Side-chain choices for a nanobody against HypA

A surface that mixes oily side chains with acids and amides poses a chemical problem: a binder must shield the nonpolar parts from water without stranding polar groups that need partners. This largely helical site on the bacterial hydrogenase maturation factor HypA is such a surface.

The target sequence is: MHELSIVSGIVESVLDFVEAREIKKVLGVRLAVGELTHLEIEQLQFCYTALVEQTAVQGSTLEVDVVPARVSCPHCLYEGLPKYWEDALSMAPVPTLQCPQCGKATEATQGHECAIKTIKYVT

The starting nanobody is: EVQLVESGGGLVQPGGSLTLSCAASGFTFSASVMAWYRQAPGKKRELVAYILTSGGTKYMKSVKGRFTISRDNAKNSVYLQMNSLRAEDTAVYYCAAVDLLSMQLYWGQGTLVTVSS

Modelled complex:
């Protein structure tokens, strides 16, 4: 599971952060996740809750901020939102790297993020 | 060899009830977080409920108050009691385990639940 591996690394980072400090309790972790990662938010949150069991940070929650995709087209110089495709059953749009203006491949300028923004804790 | 074997699926009328069971073997069940997922035709798999090693539970919003997850560590089993079933609950239900000792995620083969008059 892709999400399990990612969250395992996140939990390790949080535990390292706690170990370096005199922290009594971690309340939560806020993660920035880009739309272009295609990570499932509920799956990330489940994996986090599971992996923190029996650790110093058990009971803490994972909150996810979705970072919108943005692209730059080297062909027609468009900059902005990518072309989205509708998922037929979920109604949720899926970002692509396709230029909405010319249809050619773009370069992502935003949307691949997967990083801890903040850790909330008490001392 | 890890095995998760679901049972208890079937055809049920709207408003009816079913109990799903998942028998586990090949890993330390008591050191595992257990979950139920479901996947309706043409939809993404979604988390339905989980139960922690401590017994703490969480449910997706659409099933809260209708479904109950429980575990029996002596029988290496996890259960999903499904009440007040609706047509939108029709799906293949999968048992899942996160084994905290090996850091592995395991999946069952699934059991079909059909809610139809």
């Amino acid at each position: 599971m892709h999400e399990l591996s990612i969250v395992s690394g996140i939990v390790e980072s949080v535990l390292d952060f706690v170990e370096a400090r005199e922290i009594k309790k971690v309340l939560g972790v806020r993660l920035a996740v880009g739309e272009l990662t295609h990570l499932e938010i509920e799956q990330l949150q489940f994996c986090y809750t599971a992996l923190v069991e029996q650790t110093a940070v058990q009971g803490s929650t994972l909150e996810v901020d979705v970072v919108p995709a943005r692209v730059s087209c080297p062909h027609c110089l468009y900059e902005g939102l990518p072309k989205y495709w509708e998922d037929a059953l979920s109604m949720a749009p899926v970002p692509t790297l396709q230029c909405p203006q010319c249809g050619k491949a773009t370069e992502a300028t935003q949307g691949h993020e997967c990083a801890i923004k903040t850790i909330k804790y008490v001392t | 060899e890890v095995q998760l074997v679901e049972s208890g699926g079937g055809l049920v009328q709207p408003g009816g009830s079913l109990t799903l069971s998942c028998a586990a073997s090949g890993f330390t069940f008591s050191a595992s977080v257990m979950a139920w997922y479901r996947q309706a035709p043409g939809k993404k798999r979604e988390l339905v409920a989980y139960i922690l090693t401590s017994g703490g539970t969480k449910y997706m919003k659409s099933v809260k108050g209708r479904f109950t997850i429980s575990r029996d560590n002596a029988k290496n089993s996890v259960y999903l009691q499904m009440n007040s079933l609706r047509a939108e609950d029709t799906a293949v239900y999968y048992c899942a385990a996160v084994d905290l000792l090996s850091m592995q995620l395991y999946w069952g083969q699934g059991t079909l639940v059909t809610v139809s008059s």

Numbering runs sequentially along each chain and follows no antibody scheme. Residues belong to the nanobody unless assigned to the target, and CDR1 to CDR3 are its binding loops. Every structure here is modeled, so read each effect on binding as a prediction, not a measurement.

The first design combines p.Tyr50Met in CDR2 with p.Val98Asn in CDR3. Tyr50 rests on target Phe46 and Thr49, and Val98 on target Phe46 and Ala50. The pair is predicted to be deleterious, so the starting design stays. No reliable binding arrangement emerges. Losing a ring or placing an amide against nonpolar surface could each be responsible.

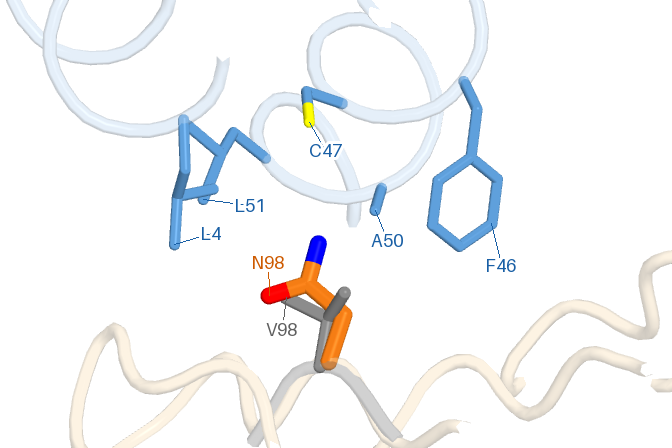
The p.Val98Asn variant is overlaid on the earlier pose, with the old side chain gray, the new one orange, and target residues including Phe46 and Ala50 blue. These views use one predicted model apiece and draw its polar contacts as dashes; a bond that most other predictions lack is treated as absent in the text.

The mutation p.Val98Trp alone replaces the same valine over target Phe46 and Ala50. It is expected to reduce affinity. The complex is too uncertain to interpret, though the indole may be too large for a space that holds valine.

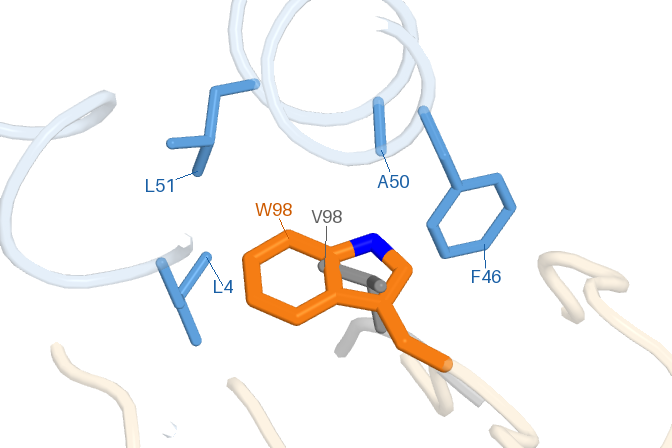
The p.Val98Trp mutation appears with target Leu4, Phe46, Ala50 and Leu51.

Next, p.Leu52His accompanies p.Val98Leu. Leu52, in CDR2, lies against target Thr49 and Glu53, while Val98 covers target Phe46 and Ala50. This combination is also predicted to be deleterious and is dropped. There is no dependable model of its contacts, and the loss cannot be assigned to either mutation.

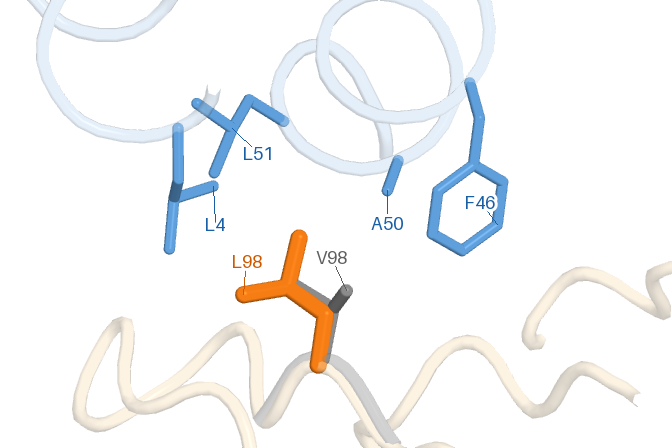
Overlaid on the earlier pose, p.Val98Leu is shown with target Phe46 and Ala50.

In CDR3, p.Leu100Lys is paired with p.Met103Tyr. Leu100 touches target Leu51 and Glu53, and Met103 also meets target Leu51. The pair is expected to enhance affinity greatly, and this becomes the best design so far. Lys100 forms a salt bridge with target Glu53, hydrogen bonds to the backbone of target Ala50 and Glu53, and leans on that alanine. Tyr103 stays against target Leu51, while Thr53 in CDR2 gains packing and a backbone hydrogen bond with target Glu53, plus a hydrogen bond to target Gln54. Lysine plausibly suits this spot because its carbon chain can pack while its charged tip reaches carbonyls and an acid near a helix end. Neither mutation is tested alone, however.

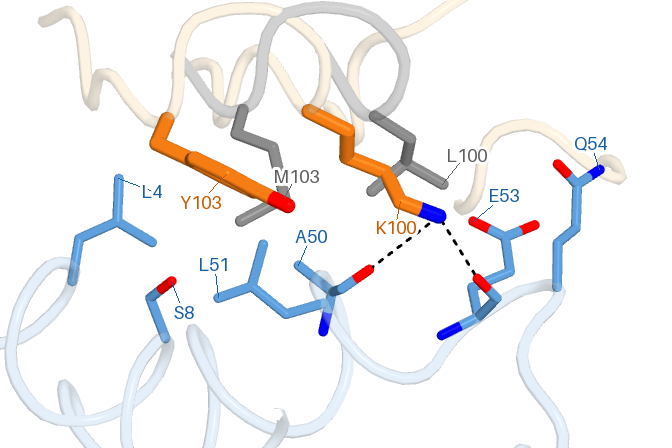
The p.Leu100Lys and p.Met103Tyr mutations appear with target Ala50, Leu51, Glu53 and Gln54.

On this new background, p.Leu52Ile changes a leucine that now touches only target Glu53. The change is predicted to be strongly deleterious, and the nanobody can no longer be placed with confidence. Isoleucine matches leucine in size but branches closer to the backbone, which suggests that shape matters here.

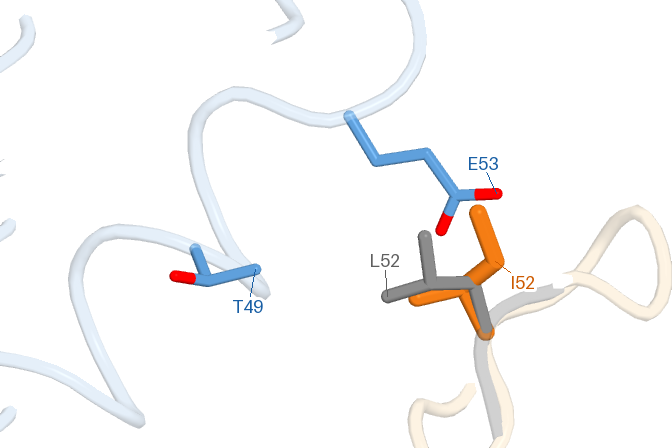
The p.Leu52Ile variant is superimposed on the earlier pose beside target Thr49 and Glu53.

Another design joins p.Tyr50Phe with p.Thr53Val, removing a hydroxyl from each position. Tyr50 contacts target Phe46 and Thr49, and Thr53 hydrogen bonds to target Glu53 and Gln54. Together the mutations are expected to reduce affinity. Phe50 preserves the ring's contacts, but Val53 keeps only the backbone hydrogen bond to target Glu53. Lys100 loses its salt bridge, although framework Lys44 gains one with target Glu40. The thinner polar network is a likely cause, but position 50 may contribute.

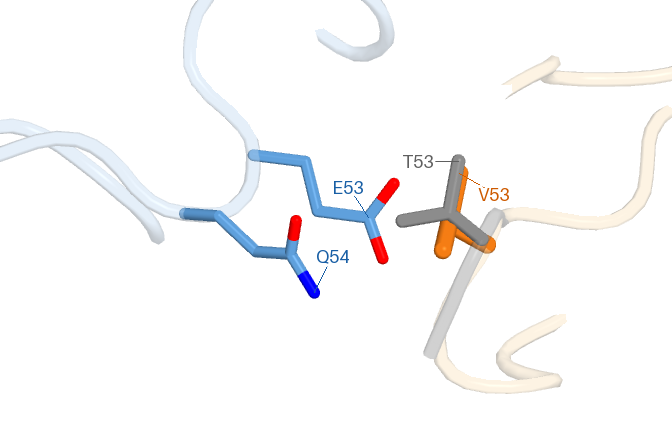
The p.Thr53Val mutation is drawn with target Glu53 and Gln54.

With p.Leu52Asn, a small amide replaces the leucine lying on target Glu53. A large reduction in affinity is expected. No trustworthy complex results, but since asparagine branches at the same point as leucine, nonpolar character may matter along with shape.

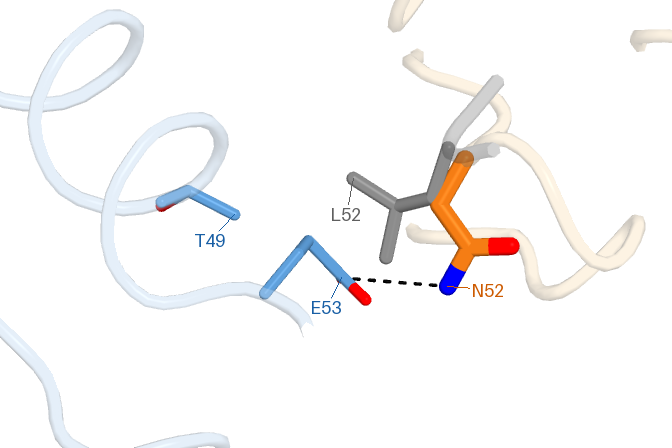
Target Thr49 and Glu53 accompany p.Leu52Asn in this view.

The mutation p.Tyr103Pro removes the aromatic ring that meets target Leu51. It is predicted to be roughly neutral, and Tyr103 is retained. Proline still reaches that leucine, while Lys100 loses its hydrogen bond to the backbone of target Ala50. Apparently position 103 does not require a large aromatic group.

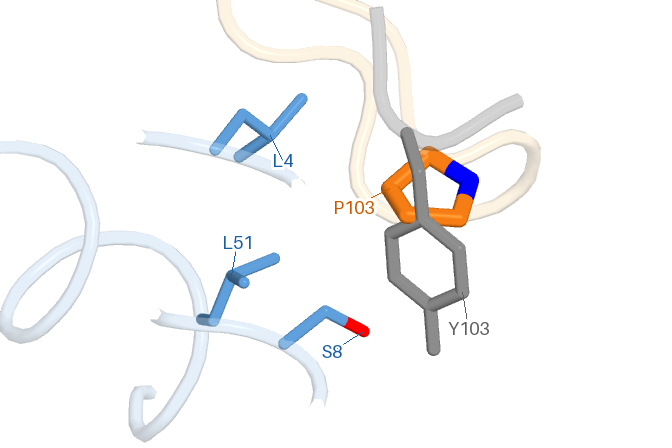
The p.Tyr103Pro mutation appears with target Leu4, Ser8 and Leu51.

In CDR1, p.Val33Tyr enlarges a residue seated on target Phe46 and Ala50. This is expected to reduce affinity sharply. The binding geometry is unresolved, but one reasonable inference is that tyrosine cannot fit where the two proteins approach so closely.

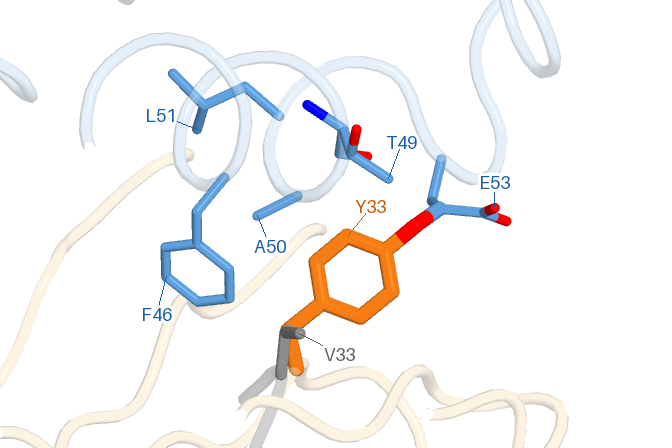
The p.Val33Tyr mutation is shown with target Phe46, Thr49 and Ala50.

The next design combines p.Val33Thr, over target Phe46 and Ala50, with p.Leu52Gln, beside target Glu53. It is predicted to be deleterious. Thr33 keeps the valine's contacts, and Gln52 touches target Thr49 and Glu53 while hydrogen bonding to the former's backbone. Tyr50 also gains a hydrogen bond to target Thr49, but Thr53 loses its bond to target Gln54, and Lys100 its bond to target Ala50. The new bonds may not repay those losses and the cost of stripping water from polar groups.

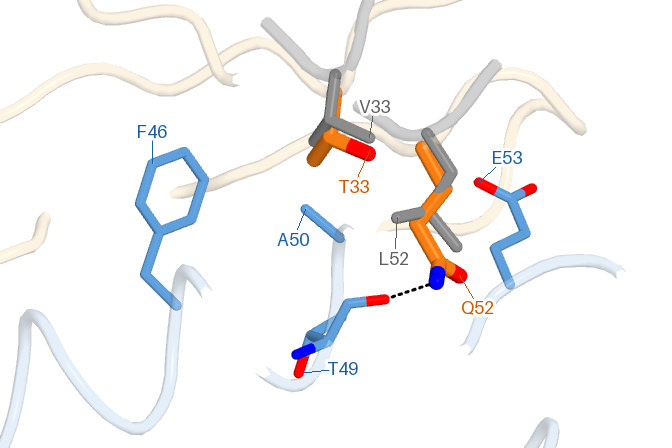
The p.Val33Thr and p.Leu52Gln mutations appear with target Phe46, Thr49, Ala50 and Glu53.

Now p.Tyr50Val comes with p.Val98Ile. Both original residues touch target Phe46, with Tyr50 also on target Thr49 and Val98 on target Ala50. The predicted effect is strongly deleterious. Val50 retains only target Phe46, whereas Ile98 adds target Leu4 and Cys47 to the valine's contacts. In the framework, Tyr37 replaces Leu47 against target Phe46. Removing the broad ring at position 50 may be the costly step, though this design alone cannot separate the mutations.

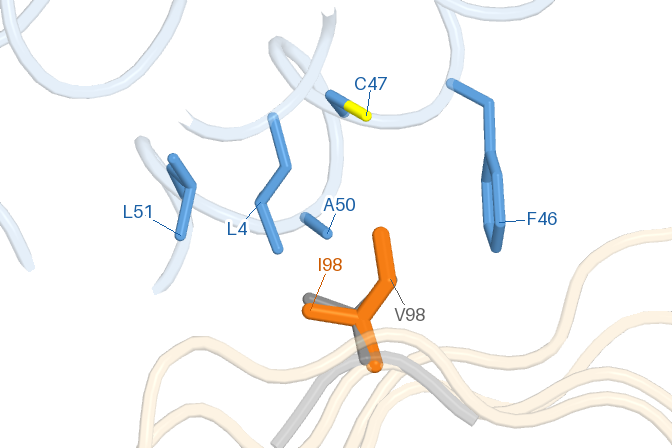
The p.Val98Ile mutation is drawn with target Leu4, Phe46, Cys47 and Ala50.

The mutation p.Tyr103Phe takes the hydroxyl off the ring beside target Leu51. It is expected to reduce affinity. Phenylalanine touches the same leucine, so the contacts do not explain the loss.

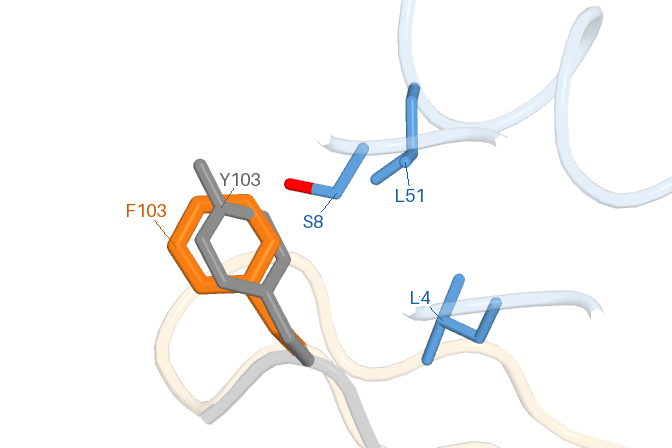
Target Leu4, Ser8 and Leu51 are shown around p.Tyr103Phe.

With p.Leu52Val, the side chain against target Glu53 becomes shorter. This is predicted to be highly deleterious, and no credible placement is found. Valine branches next to the backbone, as isoleucine does, reinforcing the inference that nonpolar character alone is insufficient here.

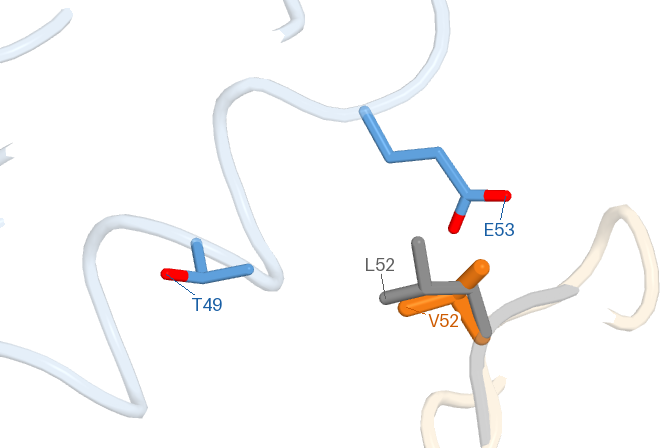
Laid over the earlier pose, p.Leu52Val appears with target Thr49 and Glu53.

The mutation p.Tyr103Ile exchanges the ring on target Leu51 for a branched aliphatic group. It is predicted to be beneficial, so the best design so far now carries Lys100 and Ile103. The isoleucine contacts target Leu4 instead, and Lys100 gives up its hydrogen bond to target Ala50. A better nonpolar fit against this different leucine may outweigh the lost bond.

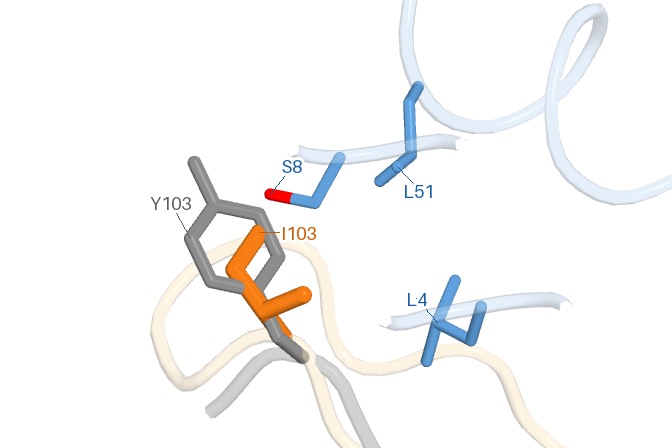
The p.Tyr103Ile mutation is shown with target Leu4, Ser8 and Leu51.

From there, p.Leu52His alone replaces the leucine next to target Glu53. It is expected to reduce affinity substantially. Yet His52 touches target Thr49 and Glu53 and hydrogen bonds to the latter, while Tyr37 trades its hydrogen bond with target Gln43 for contact with target Phe46. That trade, or partial burial of a polar ring, could cost more than the added bond returns.

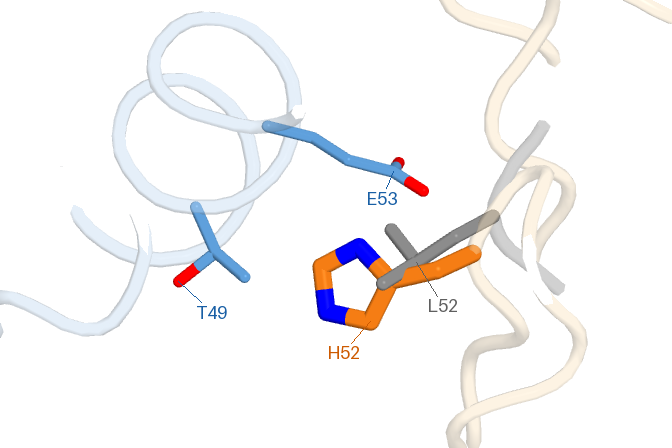
The p.Leu52His mutation appears beside target Thr49 and Glu53.

The mutation p.Thr53Tyr alters the threonine that hydrogen bonds to target Glu53 and Gln54. A strongly deleterious effect is predicted. Tyrosine lies against both residues but bonds to neither, and Lys100 loses its salt bridge and its packing against target Ala50. The hydroxyl probably sits too far from the backbone to do the job of threonine's.

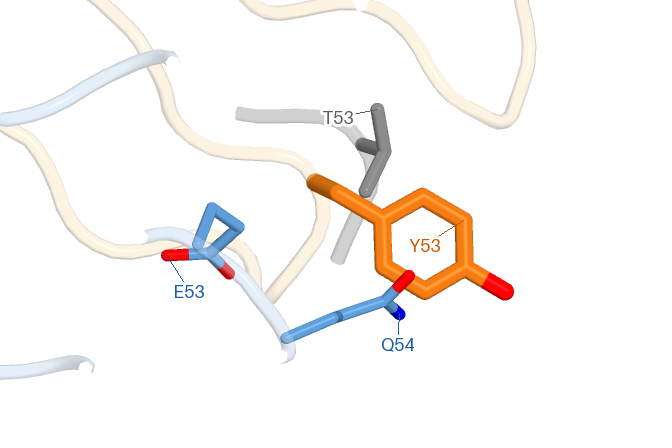
Target Glu53 and Gln54 are drawn with p.Thr53Tyr.

Next, p.Val98Ile on its own adds a carbon to the valine on target Phe46 and Ala50. It is expected to enhance affinity and joins Lys100 and Ile103 in the best design so far. Ile98 keeps those contacts and extends to target Leu4 and Cys47. Lys100 regains its hydrogen bond to target Ala50, although Leu105 leaves target Met1. The extra carbon seems to fill spare nonpolar space, which also points to p.Tyr50Val as the likely liability in the earlier pairing.

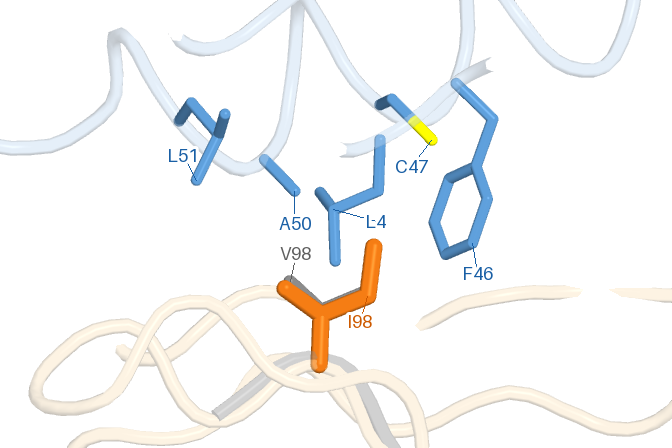
The p.Val98Ile mutation appears among target Leu4, Phe46, Cys47 and Ala50.

Another design couples p.Thr53Ser with the reversion p.Ile98Val. Thr53 engages target Glu53 and Gln54, and Ile98 spans target Leu4, Phe46, Cys47 and Ala50. The pair is predicted to be deleterious and is set aside. Ser53 keeps only the hydrogen bonds to target Glu53, Val98 reaches only target Phe46 and Ala50, and Lys100 loses its bonds to the target backbone. The reversion could account for the decline, so serine's own effect is uncertain.

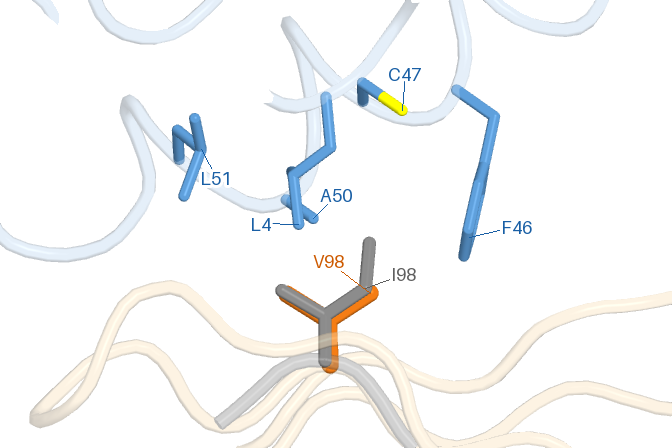
The p.Ile98Val mutation is shown with target Leu4, Phe46, Cys47 and Ala50.

With p.Ile103Asn, an amide replaces the isoleucine resting on target Leu4. This is expected to reduce affinity. Asn103 hydrogen bonds to target Ser8 but leaves the leucine, and Lys100 loses its salt bridge and its packing against target Ala50. Those losses appear to outweigh both the new bond and the contacts gained by Tyr37 with target Phe46 and Leu105 with target Met1.

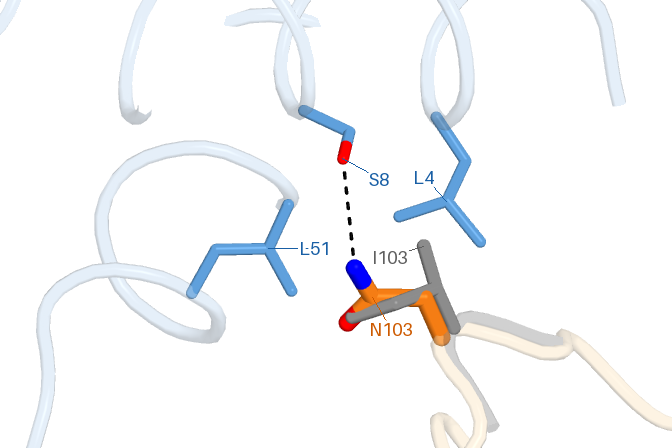
The p.Ile103Asn mutation is drawn with target Leu4, Ser8 and Leu51.

The best design overall differs from the start by p.Val98Ile, p.Leu100Lys and p.Met103Ile. Together these are expected to enhance affinity greatly, and the interface is modeled with confidence.

Its sequence is: EVQLVESGGGLVQPGGSLTLSCAASGFTFSASVMAWYRQAPGKKRELVAYILTSGGTKYMKSVKGRFTISRDNAKNSVYLQMNSLRAEDTAVYYCAAIDKLSIQLYWGQGTLVTVSS

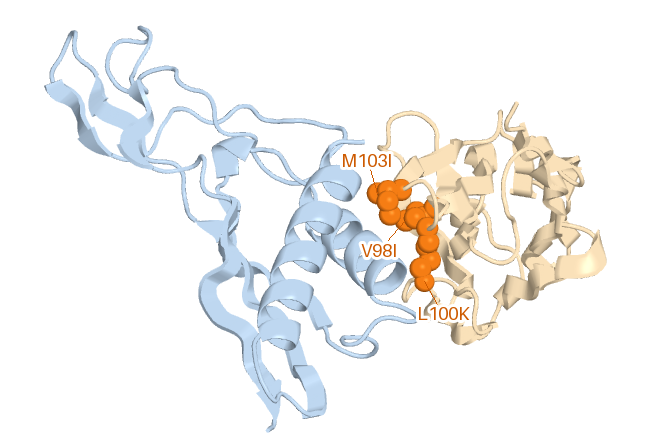
The whole final complex shows HypA in pale blue and the nanobody in pale orange, with side chains that differ from the start as orange spheres.

The predictions favor a closely fitted nonpolar core around target Phe46, built from Val33, Ala35, Leu47, Tyr50 and Ile98. Position 33 appears to need a small side chain, position 50 probably a ring, and position 98 the modest reach of isoleucine. Isoleucine also fares best at position 103, facing target Leu4. Around target Glu53, the favored arrangement is leucine at 52, a short hydroxyl-bearing threonine at 53 and lysine at 100, supported by hydrogen bonds from Ser54. The framework adds polar links from Tyr37 to target Gln43 and from Lys44 to target Glu40.

The predictions argue against bulky aromatics at 33, 53 or 98, asparagine at 103, and every replacement tried for Leu52. They also discourage accepting a new hydrogen bond at the expense of existing packing or the polar network around target Glu53.